A nanobody against a peptidase M15A domain

At the very end of the target chain sat a tryptophan, its broad ring closing a short strand of alternating charges. That strand, with a nearby loop and helix, formed our site on a peptidase M15A C-terminal domain-containing protein. All the structures and effects we will see were computed, with a model's assessment of the interface standing in for any experiment.

The target sequence: MHYTEARWSGKWPNFTPKEIACKCCGEIVVDEEGMDALQRLRDMWGEPLVINSGHRCFRHNKEVGGVAHSQHLTLAFDVRMPKERHEAFIKLARKCGFRGIGHWDYENFVHLDMGPEREW

The starting nanobody: QVQLVETGGGLVQTGGSLRLSCKASGRTSRLAAMGWFRQAPGKERDFVAKINLRRGRTTYADSVKGRFTISRDNASNMVYLLMNNLKPEDTAVYYCAADQVYYFDDNSESLYDYWGQGTQVTVSS

This is the structural model for those sequences.
């Protein structure tokens, strides 16, 4: 689906396409369910969310050590989040519809995706 | 990079008990799930029990609920399967499995990257 700036801002006012685009090539993959969940999470959390990584094209995913079936190959979100806030944040993230949540071994971010319900 | 070694199998009479142990060694710090599967002669490998290594949540196959208990030891990278009220149909090779991801609603063996070699449990009548 093609999105104008006005349509994007109306649906997801706290995020830009550039924030979720692949950092190596600018490719954008939009998952409306994932973007809606992210916007709900931003609204409930009440603070700006910094997106460290959104979509990754195949080349970029391989360069950063991502797995072959990474949800970043469609759309996932690595959100900056200090470790001490992880449990509060992931509790809200699940209520917002995120199913895949990785945080255990990460000190400064949480991974969120709309894949199978799982935690790591 | 992760090795799993099962111990505690053996021969036991119907109604008896056994405790299986699984020691994880190697690069275990990223493991999030461990579990037990079993394979009877001529059958596919079936799920028995699993535990979330971080949060302690346990899940059991219906056939073993109330009789088997999975547990973990916080210090030693050990997971146990206490099997009470054993029946001849529990006879199988029991395998320990582990993975870096815990899945909430899926008990498929395909979700586990690491496997032990198995230990035989035989329940006599």

Numbering ran sequentially along each chain, without an antibody scheme. In the starting model, the binder's CDR3 lay along the target's final strand. Binder Val101 rested against target Arg118 and Trp120, and Tyr103 against Pro116 and Arg118, while Tyr102 and Phe104 hydrogen-bonded, backbone to backbone, with Glu119 and Glu117 respectively. From CDR2, Arg54 and Arg55 reached acidic residues of the target. Every mutation was made in the binder, and each mutant was compared with the running best, at first this starting design.

1. Tyr102Pro + Tyr103Arg was predicted to weaken binding severely. The model could no longer place the binder reliably. Proline lacks an amide hydrogen and could have disrupted the backbone pairing with target Glu119, while arginine would bring positive charge beside target Arg118. Either could have been responsible.

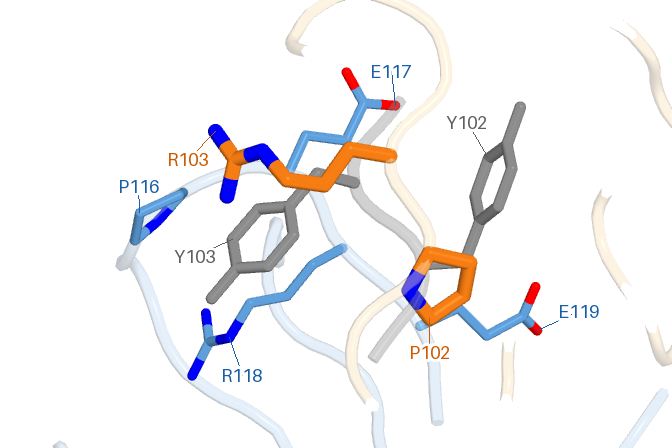
Tyr102Pro + Tyr103Arg laid onto the earlier pose near target Pro116 to Glu119, with old side chains gray, new ones orange and target residues blue. Each close-up shows one of several predicted models, with close polar atoms joined by dashes; the text counts only contacts that most of the models share.

2. Arg55Gln + Tyr103Trp was expected to hurt badly, and its pose was uncertain. Binder Arg55 had formed salt bridges with target Glu87 and Glu119 and a hydrogen bond to His103. Neutral glutamine could not replace that charge pairing, though the bulkier ring at binder position 103 may also have fitted poorly.

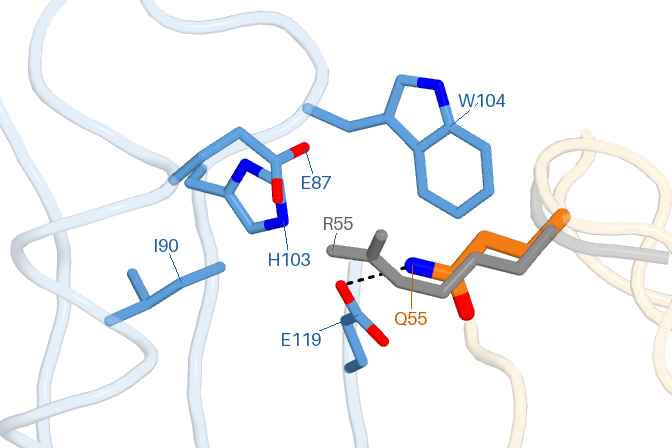
Arg55Gln among target Glu87, Ile90, His103, Trp104 and Glu119.

3. With Ser29Thr + Tyr103Met, binding was predicted to weaken. Threonine in CDR1 only grazed target Asp105, as serine had, and methionine still lay against target Pro116 and Arg118. The contacts did not explain the loss, although a flat ring may suit that surface better than a flexible chain.

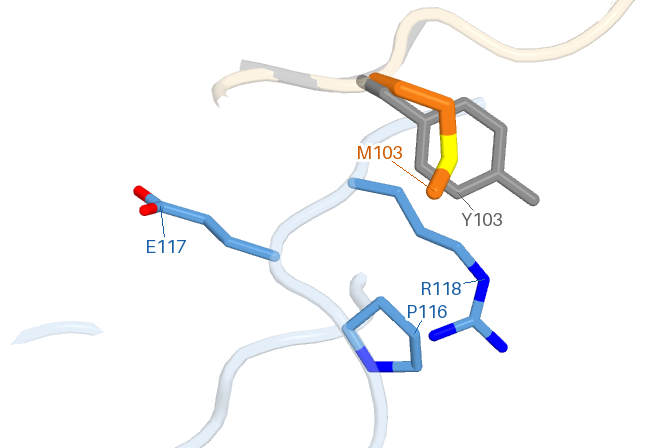
Tyr103Met beside target Pro116, Glu117 and Arg118.

4. Arg30Leu + Tyr103Leu was expected to hurt a great deal. No dependable pose emerged. Binder Arg30 had only brushed target Asp105, whereas Tyr103 had sat against Pro116 and Arg118. Leucine kept hydrophobic character at 103 but gave up the aromatic face, a plausible cost that could not be separated from the lost charge in CDR1.

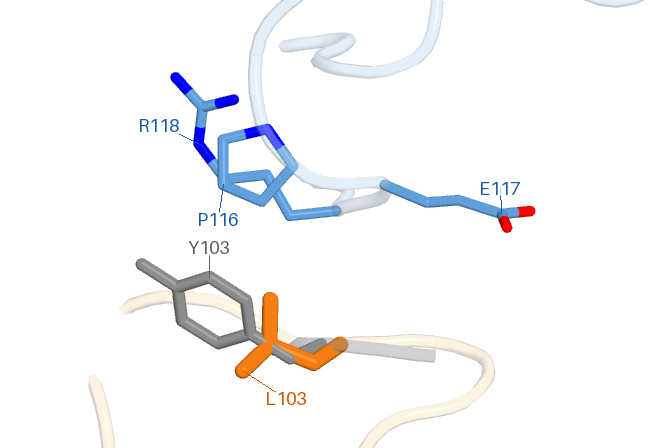
Tyr103Leu next to target Pro116, Glu117 and Arg118.

5. For Arg55His + Val101His, the prediction was weaker binding, with the binder's placement in doubt. Histidine is shorter than arginine and mostly neutral, so it was probably a poor partner for target Glu87 and Glu119. At 101, a polar ring replaced the compact valine that had nestled against target Arg118 and Trp120.

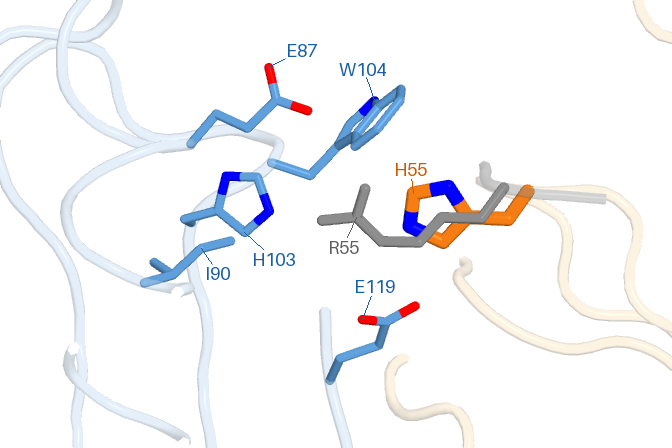
Arg55His with target Glu87, Ile90, His103, Trp104 and Glu119.

6. Arg30Lys + Phe104Gly was predicted to weaken binding sharply and gave no trustworthy pose. Lysine preserved the charge near target Asp105, but glycine removed a ring that had touched target Arg94, Glu117, Arg118 and Glu119. That lost packing, together with a looser backbone opposite Glu117, seemed the likelier cause.

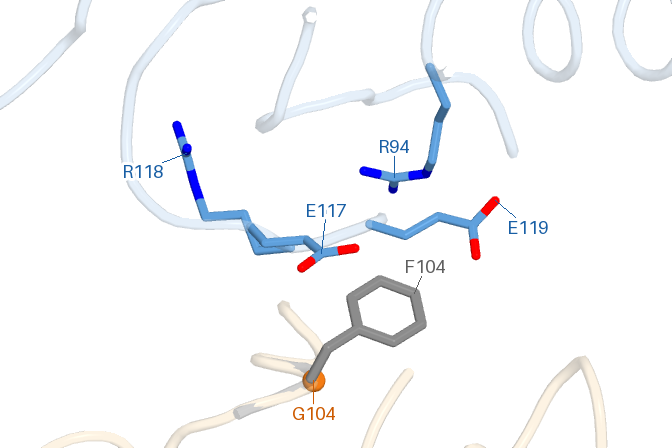
Phe104Gly laid onto the earlier pose, with target Arg94 and Glu117 to Glu119.

7. In CDR2, Asn52Arg + Arg54Ile was expected to do serious harm. The model did not settle on a complex. Binder Arg54 had lain against target Trp104 while forming a salt bridge with Asp105, and isoleucine could offer only the packing. A new arginine at 52, where asparagine had skimmed target Glu119, evidently did not compensate.

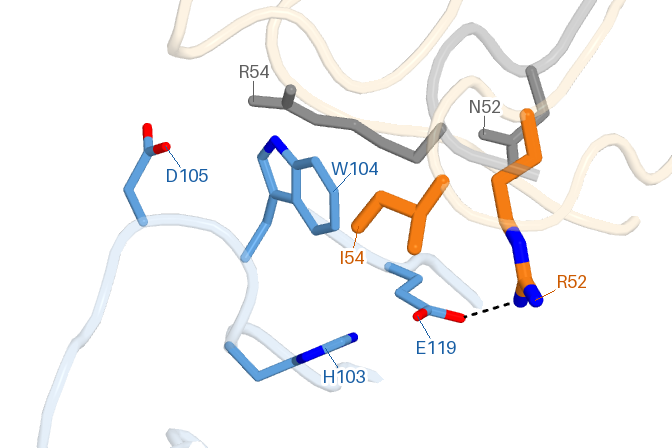
Asn52Arg + Arg54Ile near target His103, Trp104, Asp105 and Glu119.

8. Binding was predicted to weaken greatly with Arg55Glu + Tyr103Leu, again without a reliable pose. In the old arrangement, glutamate would face target Glu87 and Glu119, turning attraction into repulsion. The mutant also lost the ring over target Pro116 and Arg118, so charge reversal could not take all the blame.

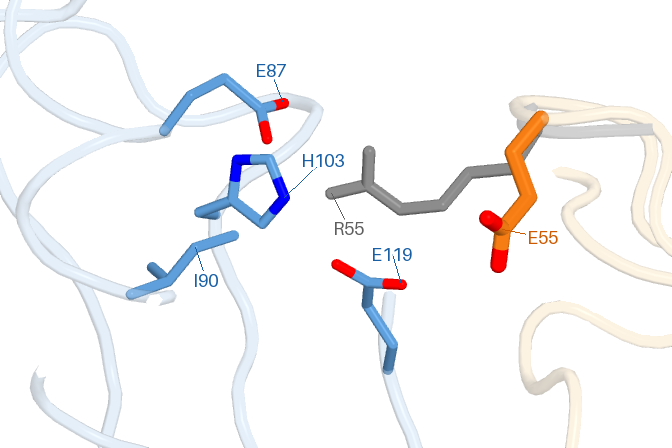
Arg55Glu laid onto the earlier pose, among target Glu87, Ile90, His103 and Glu119.

9. Asn52His + Arg54Phe was expected to hurt heavily, and the docking was left unresolved. Phenylalanine might have stacked on target Trp104, but it could not pair with Asp105. As with isoleucine, this suggested that position 54 needed its charge, although both mutants also altered binder Asn52 near target Glu119.

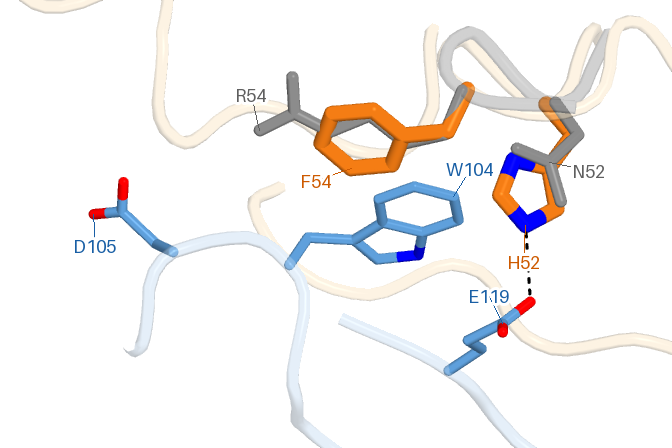
Asn52His + Arg54Phe beside target Trp104, Asp105 and Glu119.

10. Val101Pro + Phe104Tyr brought a large predicted weakening of binding. No convincing pose remained. Proline may have distorted CDR3 where valine had met target Arg118 and Trp120, just before the backbone pairing with Glu119. Tyrosine added only a hydroxyl to the ring at 104, and this pair alone could not reveal its effect.

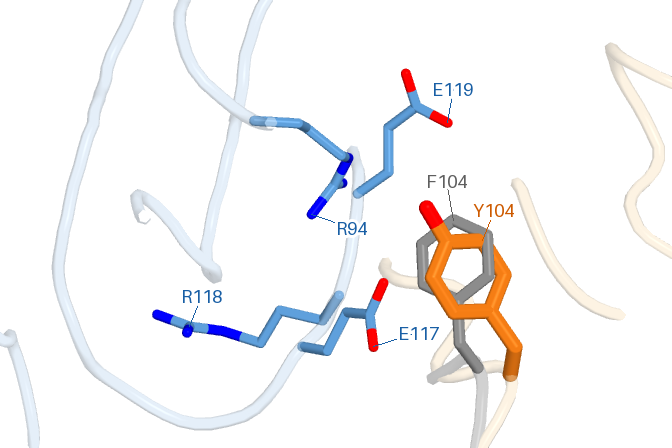
Phe104Tyr laid onto the earlier pose, near target Arg94 and Glu117 to Glu119.

11. Gln100Lys + Phe104Tyr was predicted to strengthen binding, and it became the running best. Lysine, like glutamine, only grazed target Trp120. Tyr104 kept the backbone bond to target Glu117 and the packing against Glu117 and Arg118, and it hydrogen-bonded to Glu119, though it no longer packed against that residue or Arg94. Meanwhile binder Arg55 lost its bond to target His103 and came near the positive Arg94. The new hydrogen bond plausibly helped, but lysine may have contributed. Since tyrosine was tolerated here, proline looked the likelier culprit in mutant 10.

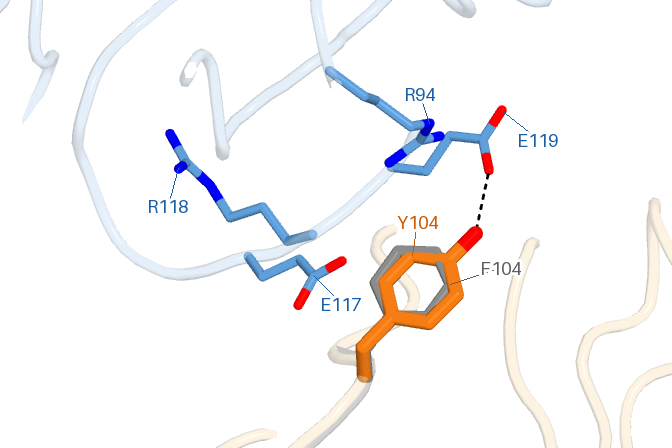
Phe104Tyr with target Arg94, Glu117, Arg118 and Glu119.

12. Added to that design, Asp99Ala + Asp105Asn was expected to help, and both mutations were carried forward in the new running best. Binder Asp105 had held a negative charge close to target Glu117. Asparagine, similar in size but neutral, hydrogen-bonded to it instead, so an apparent repulsion became an attraction. Position 99 had no lasting target contact before or after, though an indirect effect remained possible.

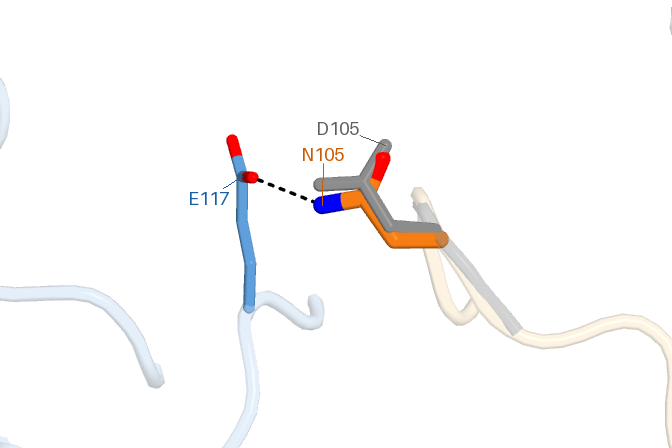
The binder's Asp105Asn beside target Glu117.

13. Ala32Tyr + Val101Arg was predicted to weaken binding drastically. The binder moved to a different pose. Ala32 had skimmed target Glu119, but Tyr32 lay against Cys25 and Gly26. Arg101 left valine's place by target Arg118 and Trp120, forming a salt bridge with Glu5 and touching Pro17 and Ile28. Perhaps the larger side chains did not fit the original site, and their new contacts did not make up for leaving it.

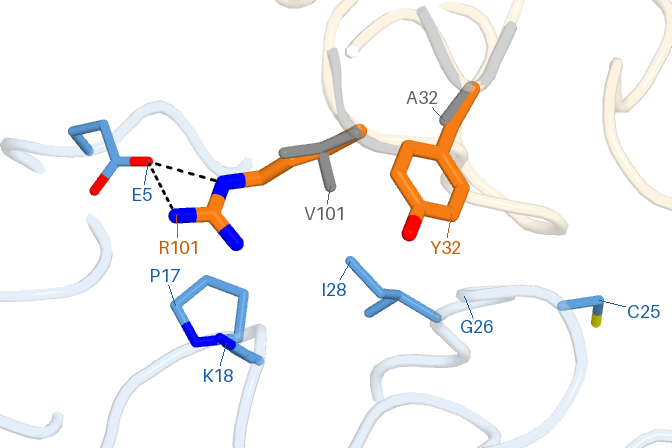
Ala32Tyr + Val101Arg, with the old binder laid onto the new pose, near target Glu5, Pro17, Lys18, Cys25, Gly26 and Ile28.

14. Arg30His + Tyr104Glu was expected to hurt substantially. In the running best, binder Arg30 had by now formed a salt bridge with target Asp105. Histidine made only a hydrogen bond there, and binder Arg54 lost its bridge to the same aspartate. Glu104 kept the backbone bond and some packing with target Glu117, but set like charges together and gave up tyrosine's contacts with Arg118 and Glu119. Both ends of the interface appeared to suffer.

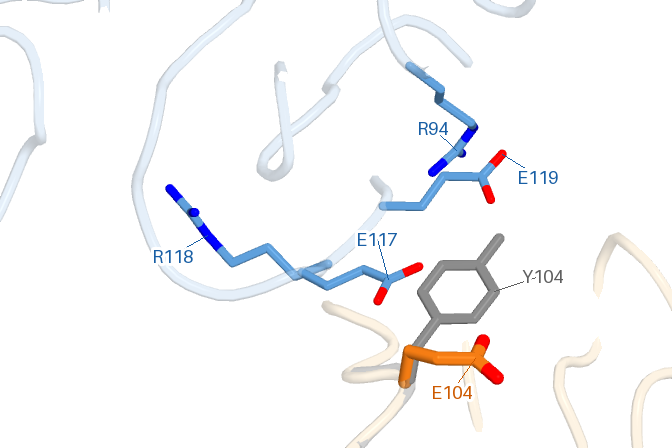
Tyr104Glu near target Arg94, Glu117, Arg118 and Glu119.

15. With Val101Lys + Tyr104Arg, binding was predicted to weaken markedly. Lys101 still touched target Trp120 but placed a positive charge beside Arg118. Arg104 gained a salt bridge to target Glu117, yet lost the backbone bond to it, the packing against Arg118 and the hydrogen bond to Glu119. One attractive charge pair apparently could not repay those losses.

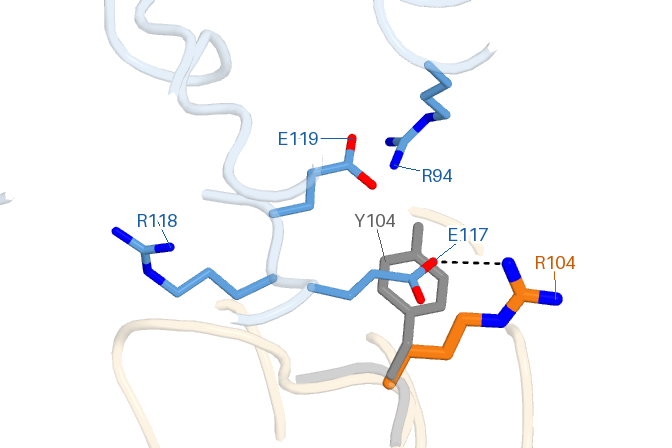
Tyr104Arg near target Arg94, Glu117, Arg118 and Glu119.

The best design overall was therefore mutant 12, carrying Asp99Ala + Gln100Lys + Phe104Tyr + Asp105Asn. It was predicted to bind far more strongly than the start, and its interface was modelled with confidence.

Its sequence: QVQLVETGGGLVQTGGSLRLSCKASGRTSRLAAMGWFRQAPGKERDFVAKINLRRGRTTYADSVKGRFTISRDNASNMVYLLMNNLKPEDTAVYYCAAAKVYYYNDNSESLYDYWGQGTQVTVSS

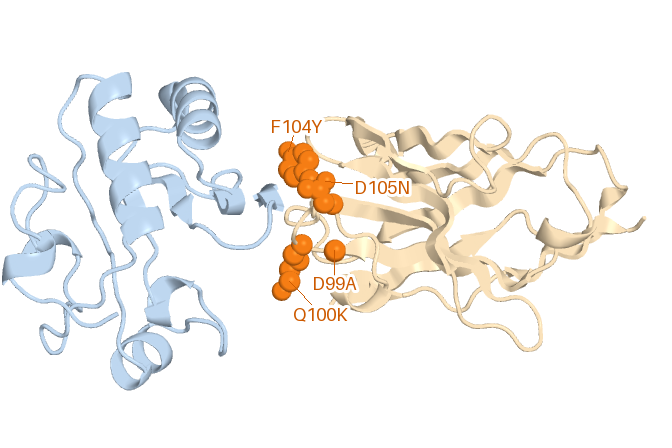
The final complex, target pale blue and binder pale orange, with side chains that differ from the start as orange spheres.

So what did this target want? Mutations always came in pairs, which made each preference an inference. The predictions favored a CDR3 paired with the target's final strand through the backbones of binder residues 102 and 104. They favored compact valine at 101 against target Arg118 and Trp120, and tyrosine at 103 over Pro116 and Arg118. At 104 they favored an aromatic ring, with tyrosine able to hydrogen-bond to target Glu119, and at 105 a neutral amide facing Glu117.

Beside the strand, the predictions favored long, positive side chains: binder Arg30 and Arg54 at target Asp105, and Arg55 between Glu87 and Glu119, with both CDR2 arginines resting against target Trp104. They disfavored giving up those arginines, putting proline in the paired stretch of CDR3, placing bulky or positive residues at 101, stripping the ring from 104, or setting an acid beside the target's glutamates.